Biochemist: What surface does this 70-residue minibinder cover on its target, a bacterial cupin domain-containing protein?

The target sequence is: MRAYVVNVLAILAAATPALAGDPQIIGEKNGKDVVTVRVPDASTSKQSLPFFPGVSNKNAGAKNLSLLKVVIPPGASAQAHVHKGYESAIYLLQGSVETKYGEHLEKSVVNVAGDFIYIPADVPHQPTNLSKTEPAIAIVARNDGDEQEHVILLPKK

The starting binder is: QPSPQQQFMRVLMALKQAVKSREENGILDPETEKLRKLLKKYMKAFVGGVEGFDYDDEDAMEAFIRALMQ

The predicted pose of the binder on its target:
Amino acid sequence: MRAYVVNVLAILAAATPALAGDPQIIGEKNGKDVVTVRVPDASTSKQSLPFFPGVSNKNAGAKNLSLLKVVIPPGASAQAHVHKGYESAIYLLQGSVETKYGEHLEKSVVNVAGDFIYIPADVPHQPTNLSKTEPAIAIVARNDGDEQEHVILLPKK
Amino acid sequence: QPSPQQQFMRVLMALKQAVKSREENGILDPETEKLRKLLKKYMKAFVGGVEGFDYDDEDAMEAFIRALMQ
């Protein structure tokens, strides 16, 4: 393959109004219609994990809900964080994850694919993918339509 | 100027297209391998806030890239 692929990358860096891979929103955000969100490419979340932002106020007009997909690289830990006033429900689609939680991350739970996980509001937590070779994949719901705006990072110690 | 995160995503999109156009052949293409090397260069900027990921583990890196391409 010639330098053409490298040149295509440079050409794609030229300003496109909608970047390739931005969420595609199908339907009107009018409170009456069903809205479909297609998310072809991941973004980086505030807690540093790759994620596919799906349902939110921005994408779908959701007032009190978000739903997104998170990918945890092999062996990786997210930055420790908390959601003040907001609950999380998680379906672990793939992998094994240890979640440290509590005011000093002193407690832990291990989940495997197929588990449903509830994280109460105000509980600090830090997930770690236990596999050194395979990514973990989770679907995350939160009762917060603007969930990335309300992620509170804990200082590293 | 695109950020390192934007560079990562642009290379990933190019890799997606290269793999799609060649998947019927089943043969690794040298340009696809160059794109994978370039992805690894930008990977730390994309996920550098996480701890514990071994950027030198080629199999783990490939598995992660495949998860991002789904």

Structural biologist: It covers a largely nonpolar patch of strands and loops, including target Pro50, Val71, Pro73 and Pro74, mainly through its third helix and the preceding loop. Its first helix lies by target Asp41 and the target's N-terminal helix. Every structure and binding outcome here is computed, with no measurement behind it.

Biochemist: How does the first candidate fare, with binder Glu31 to Lys and Leu68 to Tyr?

Structural biologist: It is predicted to bind more weakly, so the start remains the running best. Glu31, in the second helix, only grazes target Val5, while Leu68, in the third, rests against target Pro50. The edited binder cannot be placed reliably, so its contacts are unknown, and this candidate does not separate the edits.

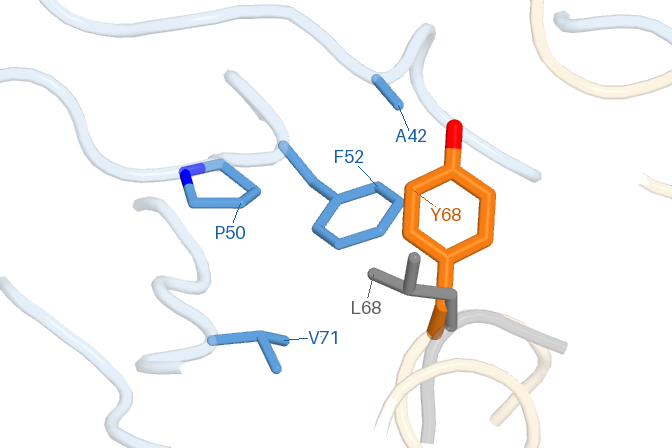
Binder Leu68 to Tyr, with the old side chain gray, the new one orange, and target Ala42, Pro50, Phe52 and Val71 blue. In every panel, a dashed line is a polar contact in that particular model; a bond that most other predictions lack is treated as absent in the text.

Biochemist: What about Met43 to Leu, in the binder's second helix?

Structural biologist: Predicted binding is essentially unchanged, and Met43 stays. Neither side chain holds a steady contact with the target. The binder shifts, bringing its Tyr42 against target Thr16, while its Met9 leaves target Asp41 and its Lys16 loses a salt bridge to Asp41 and a hydrogen bond to the target Pro40 backbone. These changes may roughly cancel.

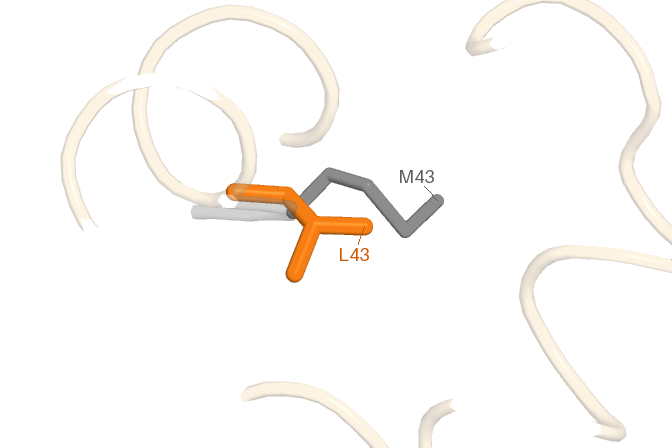
Binder Met43 to Leu, with the old binder laid onto the new pose and no target residue near enough to draw.

Biochemist: And Gln5 to Phe, in its first helix?

Structural biologist: That edit is predicted to strengthen binding and gives a new running best. Gln5 hardly reaches target Thr44, whereas Phe5 lies against target Asp41, perhaps because a ring offers a broader packing surface. The pose moves, and binder Ala14 and Tyr42 meet target Tyr4 and Leu12, respectively. Binder Met9 and Lys16 give up their contacts around target Asp41, so that salt bridge appears dispensable.

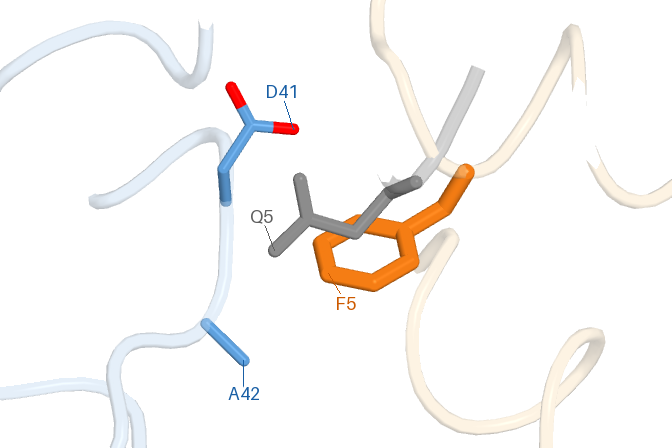
Binder Gln5 to Phe beside target Asp41 and Ala42, with the old binder laid onto the new pose.

Biochemist: What happens with Ala60 to Tyr, in the binder's third helix?

Structural biologist: Predicted binding is greatly reduced, so Ala60 is retained. Its methyl group sits against target Pro74, and with tyrosine no dependable arrangement of the complex emerges. I infer that this close approach leaves too little room for a ring.

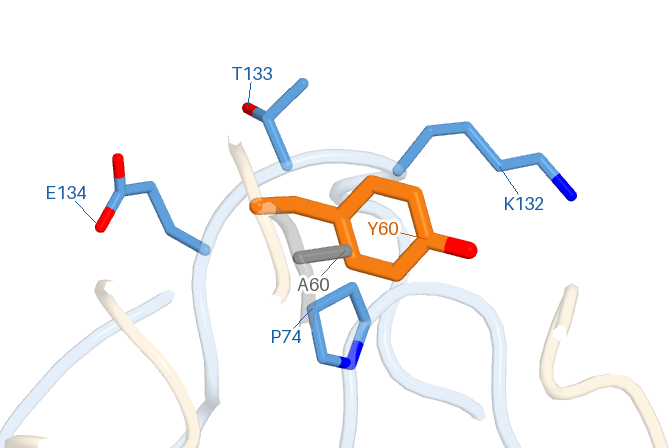
Binder Ala60 to Tyr near target Pro74, Lys132, Thr133 and Glu134.

Biochemist: Suppose the binder takes Arg22 to Leu together with Val47 to Gln?

Structural biologist: The calculation disfavors the pair, and neither is kept. In the first helix, Arg22 contacts target Met1, but leucine finds no lasting partner. In the second, Val47 lies against target Pro50, while glutamine only skims target Thr44 and Ser48. The binder also shifts, separating its Ala14, Phe46 and Val50 from target Tyr4, Pro50 and Ser48, respectively. Lost packing is a plausible cause, through either edit.

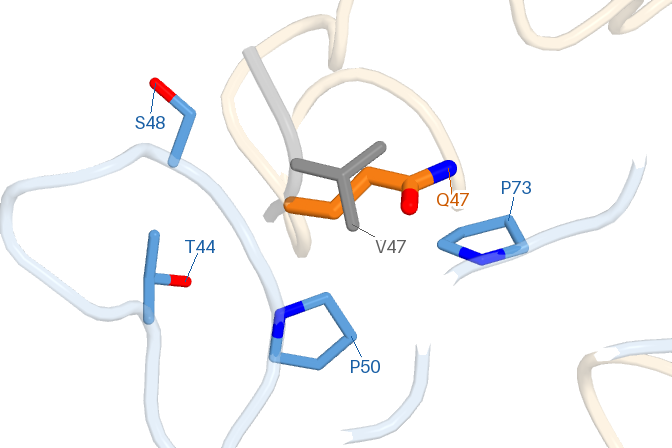
Binder Val47 to Gln with target Thr44, Ser48, Pro50 and Pro73.

Biochemist: How about binder Ala18 to Lys with Leu68 to Trp?

Structural biologist: Together they are expected to hurt binding, so the running best stands. Ala18, in the first helix, touches target Met1, and lysine loses that contact. Tryptophan keeps leucine's partners, target Pro50 and Val71, and adds Phe51 and Phe52. However, the pose changes, and binder Val47 and Phe64 come away from target Pro50. A larger side chain may gain contacts at its neighbors' expense, though the lysine could also be responsible.

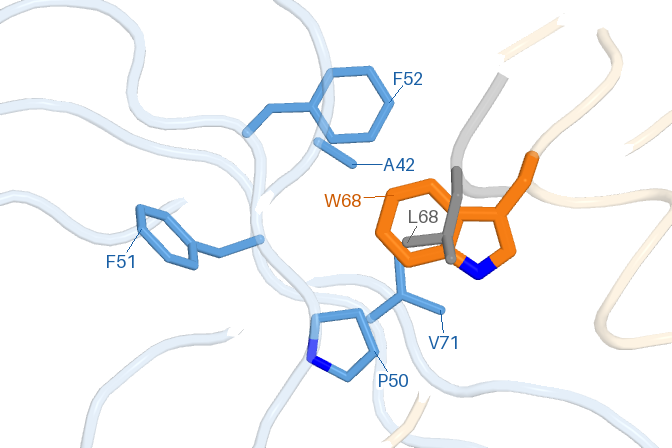
Binder Leu68 to Trp among target Ala42, Pro50, Phe51, Phe52 and Val71.

Biochemist: What does binder Leu68 to Tyr do alone?

Structural biologist: It is predicted to weaken binding sharply and is dropped. Leucine fits against target Pro50 and Val71, whereas the tyrosine candidate has no trustworthy placement. This time the edit is isolated, suggesting that a rigid ring with a polar hydroxyl suits this nonpolar patch poorly.

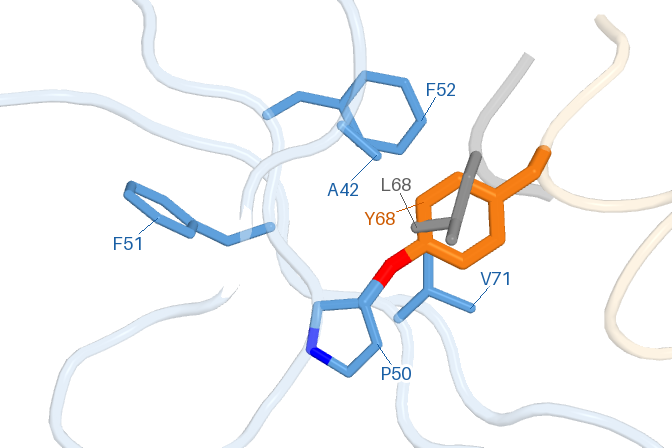
Binder Leu68 to Tyr with target Ala42, Pro50, Phe51, Phe52 and Val71.

Biochemist: And binder Ala60 to Met?

Structural biologist: This candidate is predicted to bind far more weakly, so alanine stays. As with tyrosine, the pose is too uncertain to say what replaces the contact with target Pro74. Methionine is flexible and nonpolar, which makes size the likeliest problem shared by both replacements.

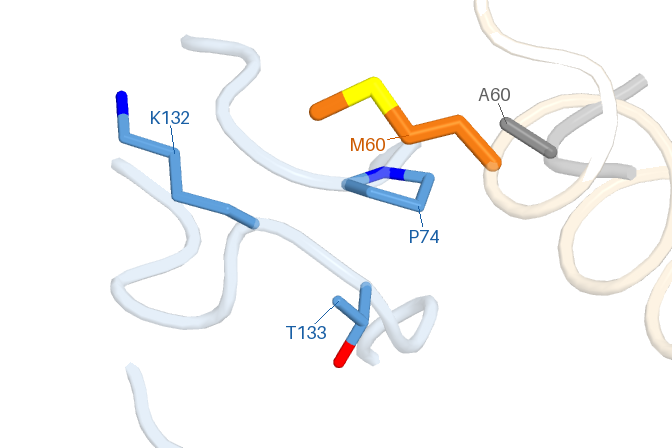
Binder Ala60 to Met near target Pro74, Lys132 and Thr133.

Biochemist: What comes of Val11 to Ala, in the binder's first helix?

Structural biologist: Predicted binding is improved, and the edit joins Phe5 in the running best. Valine contacts target Val8 and Leu12, while alanine meets Ile11 and Leu12. Binder Phe5 gains packing and a backbone-to-backbone hydrogen bond with target Leu19, and binder Phe8 reaches target Ala15. The smaller side chain may let the helices settle together, apparently outweighing what is lost: binder Phe46 and Val47 leave target Pro50, and the Phe46 backbone no longer bonds to target Thr44.

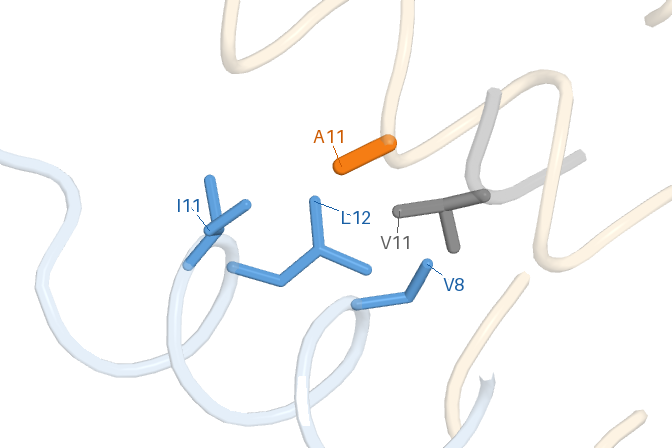
Binder Val11 to Ala beside target Val8, Ile11 and Leu12.

Biochemist: How do binder Tyr42 to Trp and Leu68 to Phe fare together?

Structural biologist: They are strongly disfavored by the calculation, and both are discarded. In the second helix, Trp42 retains target Leu12 and Ala13 and adds Thr16. Phe68 retains target Pro50, Phe52 and Val71 and adds Ala42. Yet binder Phe5 loses its backbone hydrogen bond to target Leu19. Extra bulk may disturb the fit, consistent with the other aromatics at position 68, but neither edit is isolated.

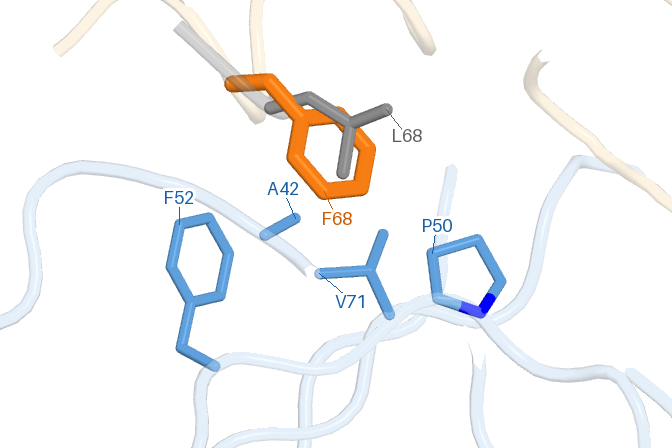
Binder Leu68 to Phe among target Ala42, Pro50, Phe52 and Val71.

Biochemist: What about binder Tyr42 to Ser?

Structural biologist: It is predicted to weaken binding, so Tyr42 remains. Serine gives up the ring's contacts with target Leu12 and Ala13. As the binder moves, its Phe46 regains target Thr44 and Pro50, but its Phe5 leaves target Leu19 and its Ser3 loses a hydrogen bond to target Asp41. The ring probably helps brace the binder against the target helix.

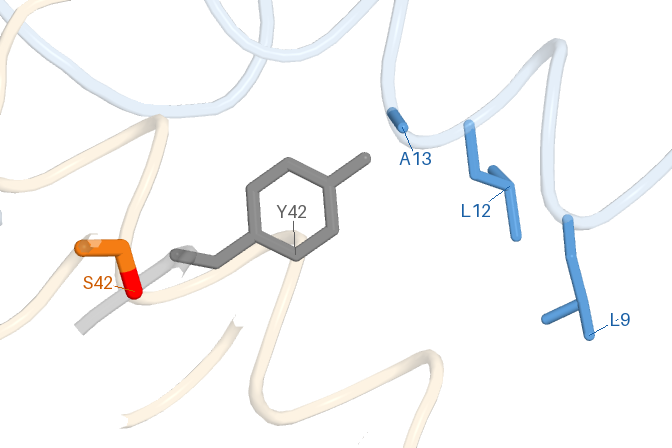
Binder Tyr42 to Ser beside target Leu9, Leu12 and Ala13.

Biochemist: And binder Ser21 to Glu with Val47 to Thr?

Structural biologist: This candidate is predicted to bind more tightly, and both edits enter the running best. Position 21, in the first helix, has no persistent target contact before or after, and Thr47 just brushes target Ser48, as valine does. The contacts do not explain the gain or show which edit supplies it.

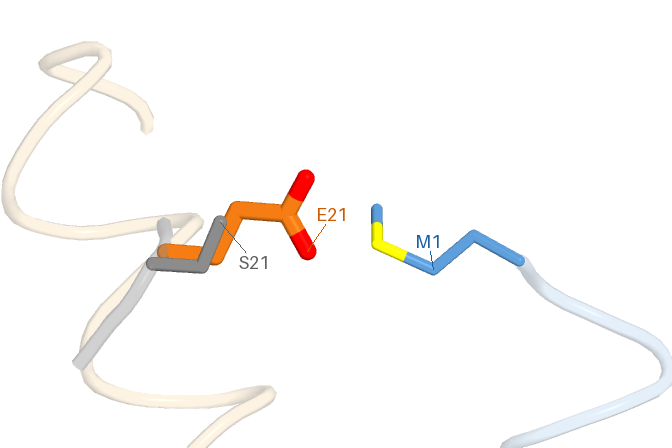
Binder Ser21 to Glu, shown with target Met1.

Biochemist: What follows from Leu38 to Gln and Tyr42 to Phe, both in the binder's second helix?

Structural biologist: Predicted binding stays about level, so neither is carried forward. Gln38 lies against target Leu9, as leucine does. Phe42 keeps target Leu12 and Ala13 and adds Thr16, while binder Leu35 picks up target Val5. Alongside the serine result, this suggests that the ring matters more than its hydroxyl, although the paired edits could offset each other.

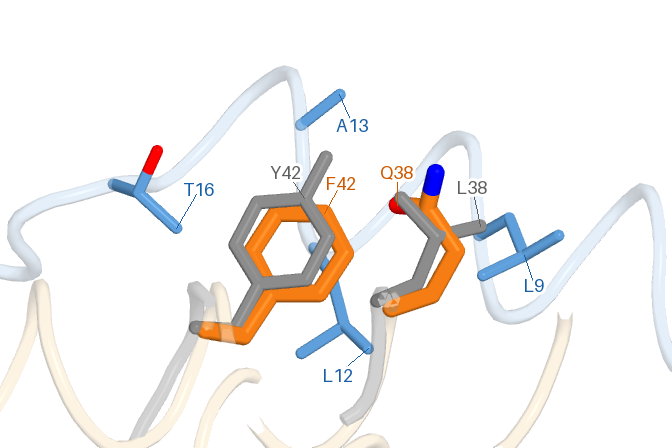
Binder Tyr42 to Phe and Leu38 to Gln with target Leu9, Leu12, Ala13 and Thr16.

Biochemist: How does binder Ala18 to Leu compare?

Structural biologist: It is expected to make little difference to binding, and Ala18 stays. Leucine turns a glancing contact with target Val5 into real packing. There is evidently room in the model, but filling it brings no clear benefit.

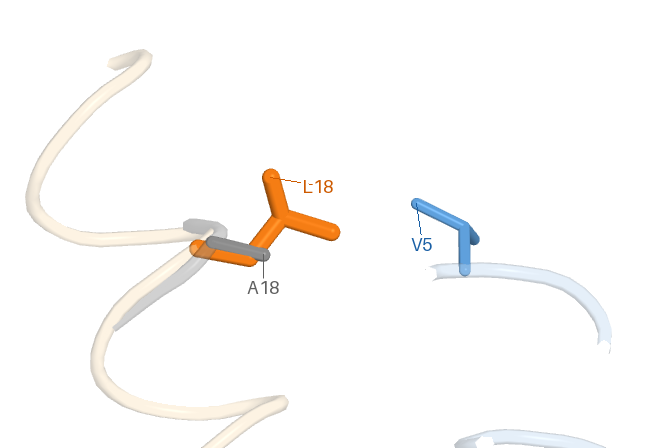
Binder Ala18 to Leu beside target Val5.

Biochemist: What about Phe53 to Gly, in the loop before the binder's third helix?

Structural biologist: Predicted binding falls steeply, and the edit is set aside. Phenylalanine covers target Pro73 and Pro74, whereas glycine scarcely reaches target Ala76. New contacts elsewhere, including a hydrogen bond from binder Gln70 to target Lys69, do not compensate. Aromatic rings stack well against prolines, so losing that packing is the likely cost, and glycine may also loosen the loop.

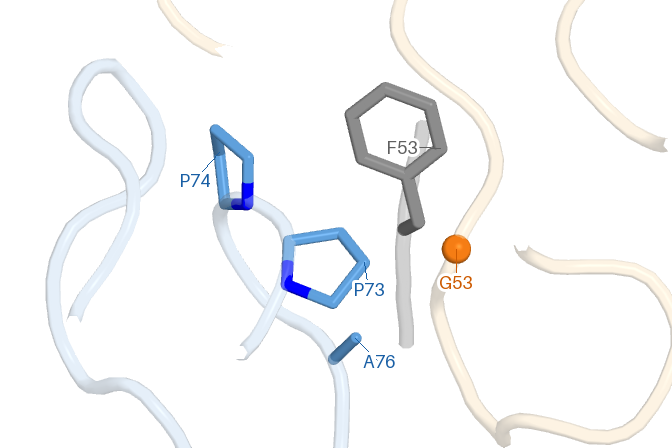
Binder Phe53 to Gly near target Pro73, Pro74 and Ala76.

Biochemist: And Phe53 to Trp at that same binder position?

Structural biologist: That too is expected to hurt binding greatly, leaving Phe53 in place. Tryptophan still lies against target Pro73 and Pro74, so the contacts do not account for the drop. Taken with glycine, it suggests that the site needs something close to phenylalanine's size and shape.

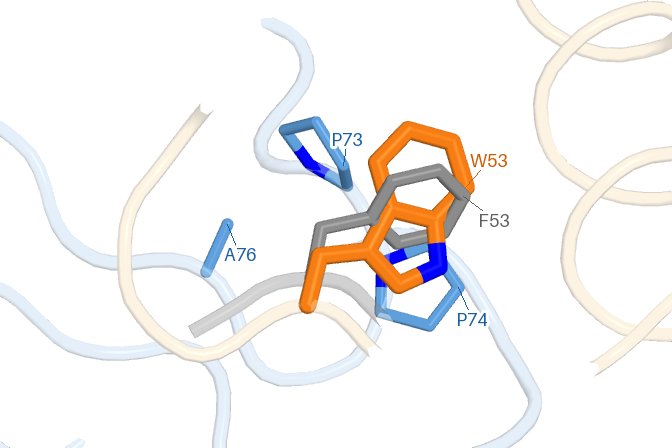
Binder Phe53 to Trp near target Pro73, Pro74 and Ala76.

Biochemist: What does Gly52 to Tyr do in that binder loop?

Structural biologist: The calculation disfavors it, so glycine is kept. Gly52 lightly touches target Pro74, Gly75, Ala76 and Lys132, while tyrosine settles against target Ser77. Gains include a hydrogen bond from binder Glu51 to target Gln126, but binder Phe64 loses target Val71. Glycine may allow a loop shape that seats the third helix better.

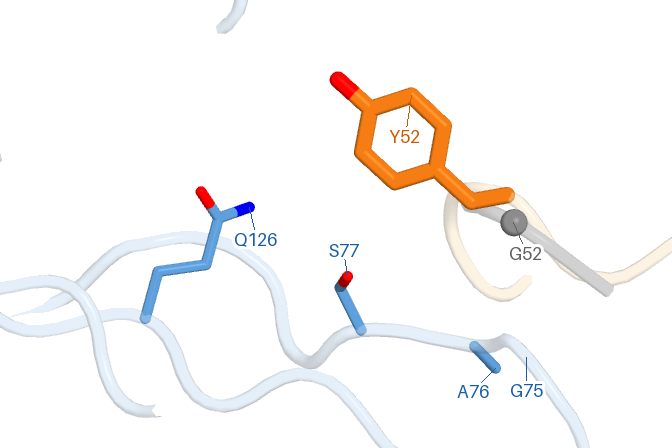
Binder Gly52 to Tyr with target Gly75, Ala76, Ser77 and Gln126.

Biochemist: Which design comes out best overall?

Structural biologist: The one carrying Gln5 to Phe, Val11 to Ala, Ser21 to Glu and Val47 to Thr. It is predicted to bind far more tightly than the start, with a confidently modelled interface.

Its sequence is: QPSPFQQFMRALMALKQAVKEREENGILDPETEKLRKLLKKYMKAFTGGVEGFDYDDEDAMEAFIRALMQ

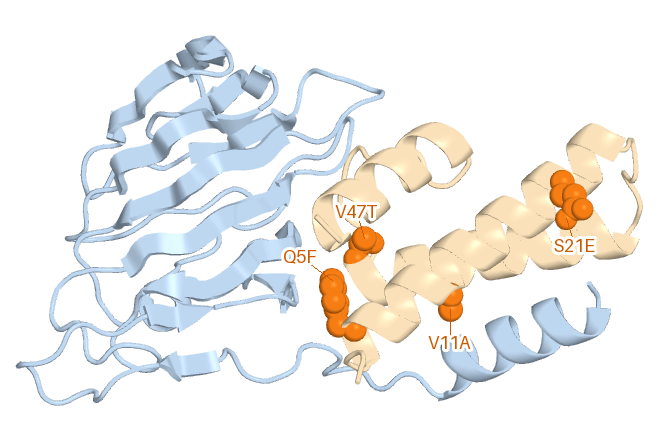
The whole final complex, with the target pale blue, the binder pale orange, and side chains that differ from the start as orange spheres.

Biochemist: So what does this target want from a binder?

Structural biologist: The predictions favor closely fitted, mostly nonpolar packing on two surfaces. Along the target's N-terminal helix and nearby loops, they favor binder Phe5 against target Leu19, Asp41 and Ala42, a small Ala11 against target Ile11 and Leu12, and tyrosine, or perhaps phenylalanine, at binder position 42. Binder Phe8, Leu12 and Leu15 also gather around target Leu12, though no edit probes them.

On the proline-rich patch, they favor binder Phe53 over target Pro73 and Pro74, a small Ala60 against target Pro74, and Leu68 against target Pro50, Phe52 and Val71, with binder Phe64 alongside. In the binder loop, glycine is preferred at position 52, next to the backbone hydrogen bond from Glu51 to target Ser77. Binder Glu21 and Thr47 are favored as a pair, for unclear reasons.

The predictions argue against bulk at binder positions 52 and 60, aromatics at 68, especially tyrosine, removing the ring at 42, and shrinking or enlarging Phe53. They favor side chains sized to their sites, since added contacts alone often fail to improve predicted binding.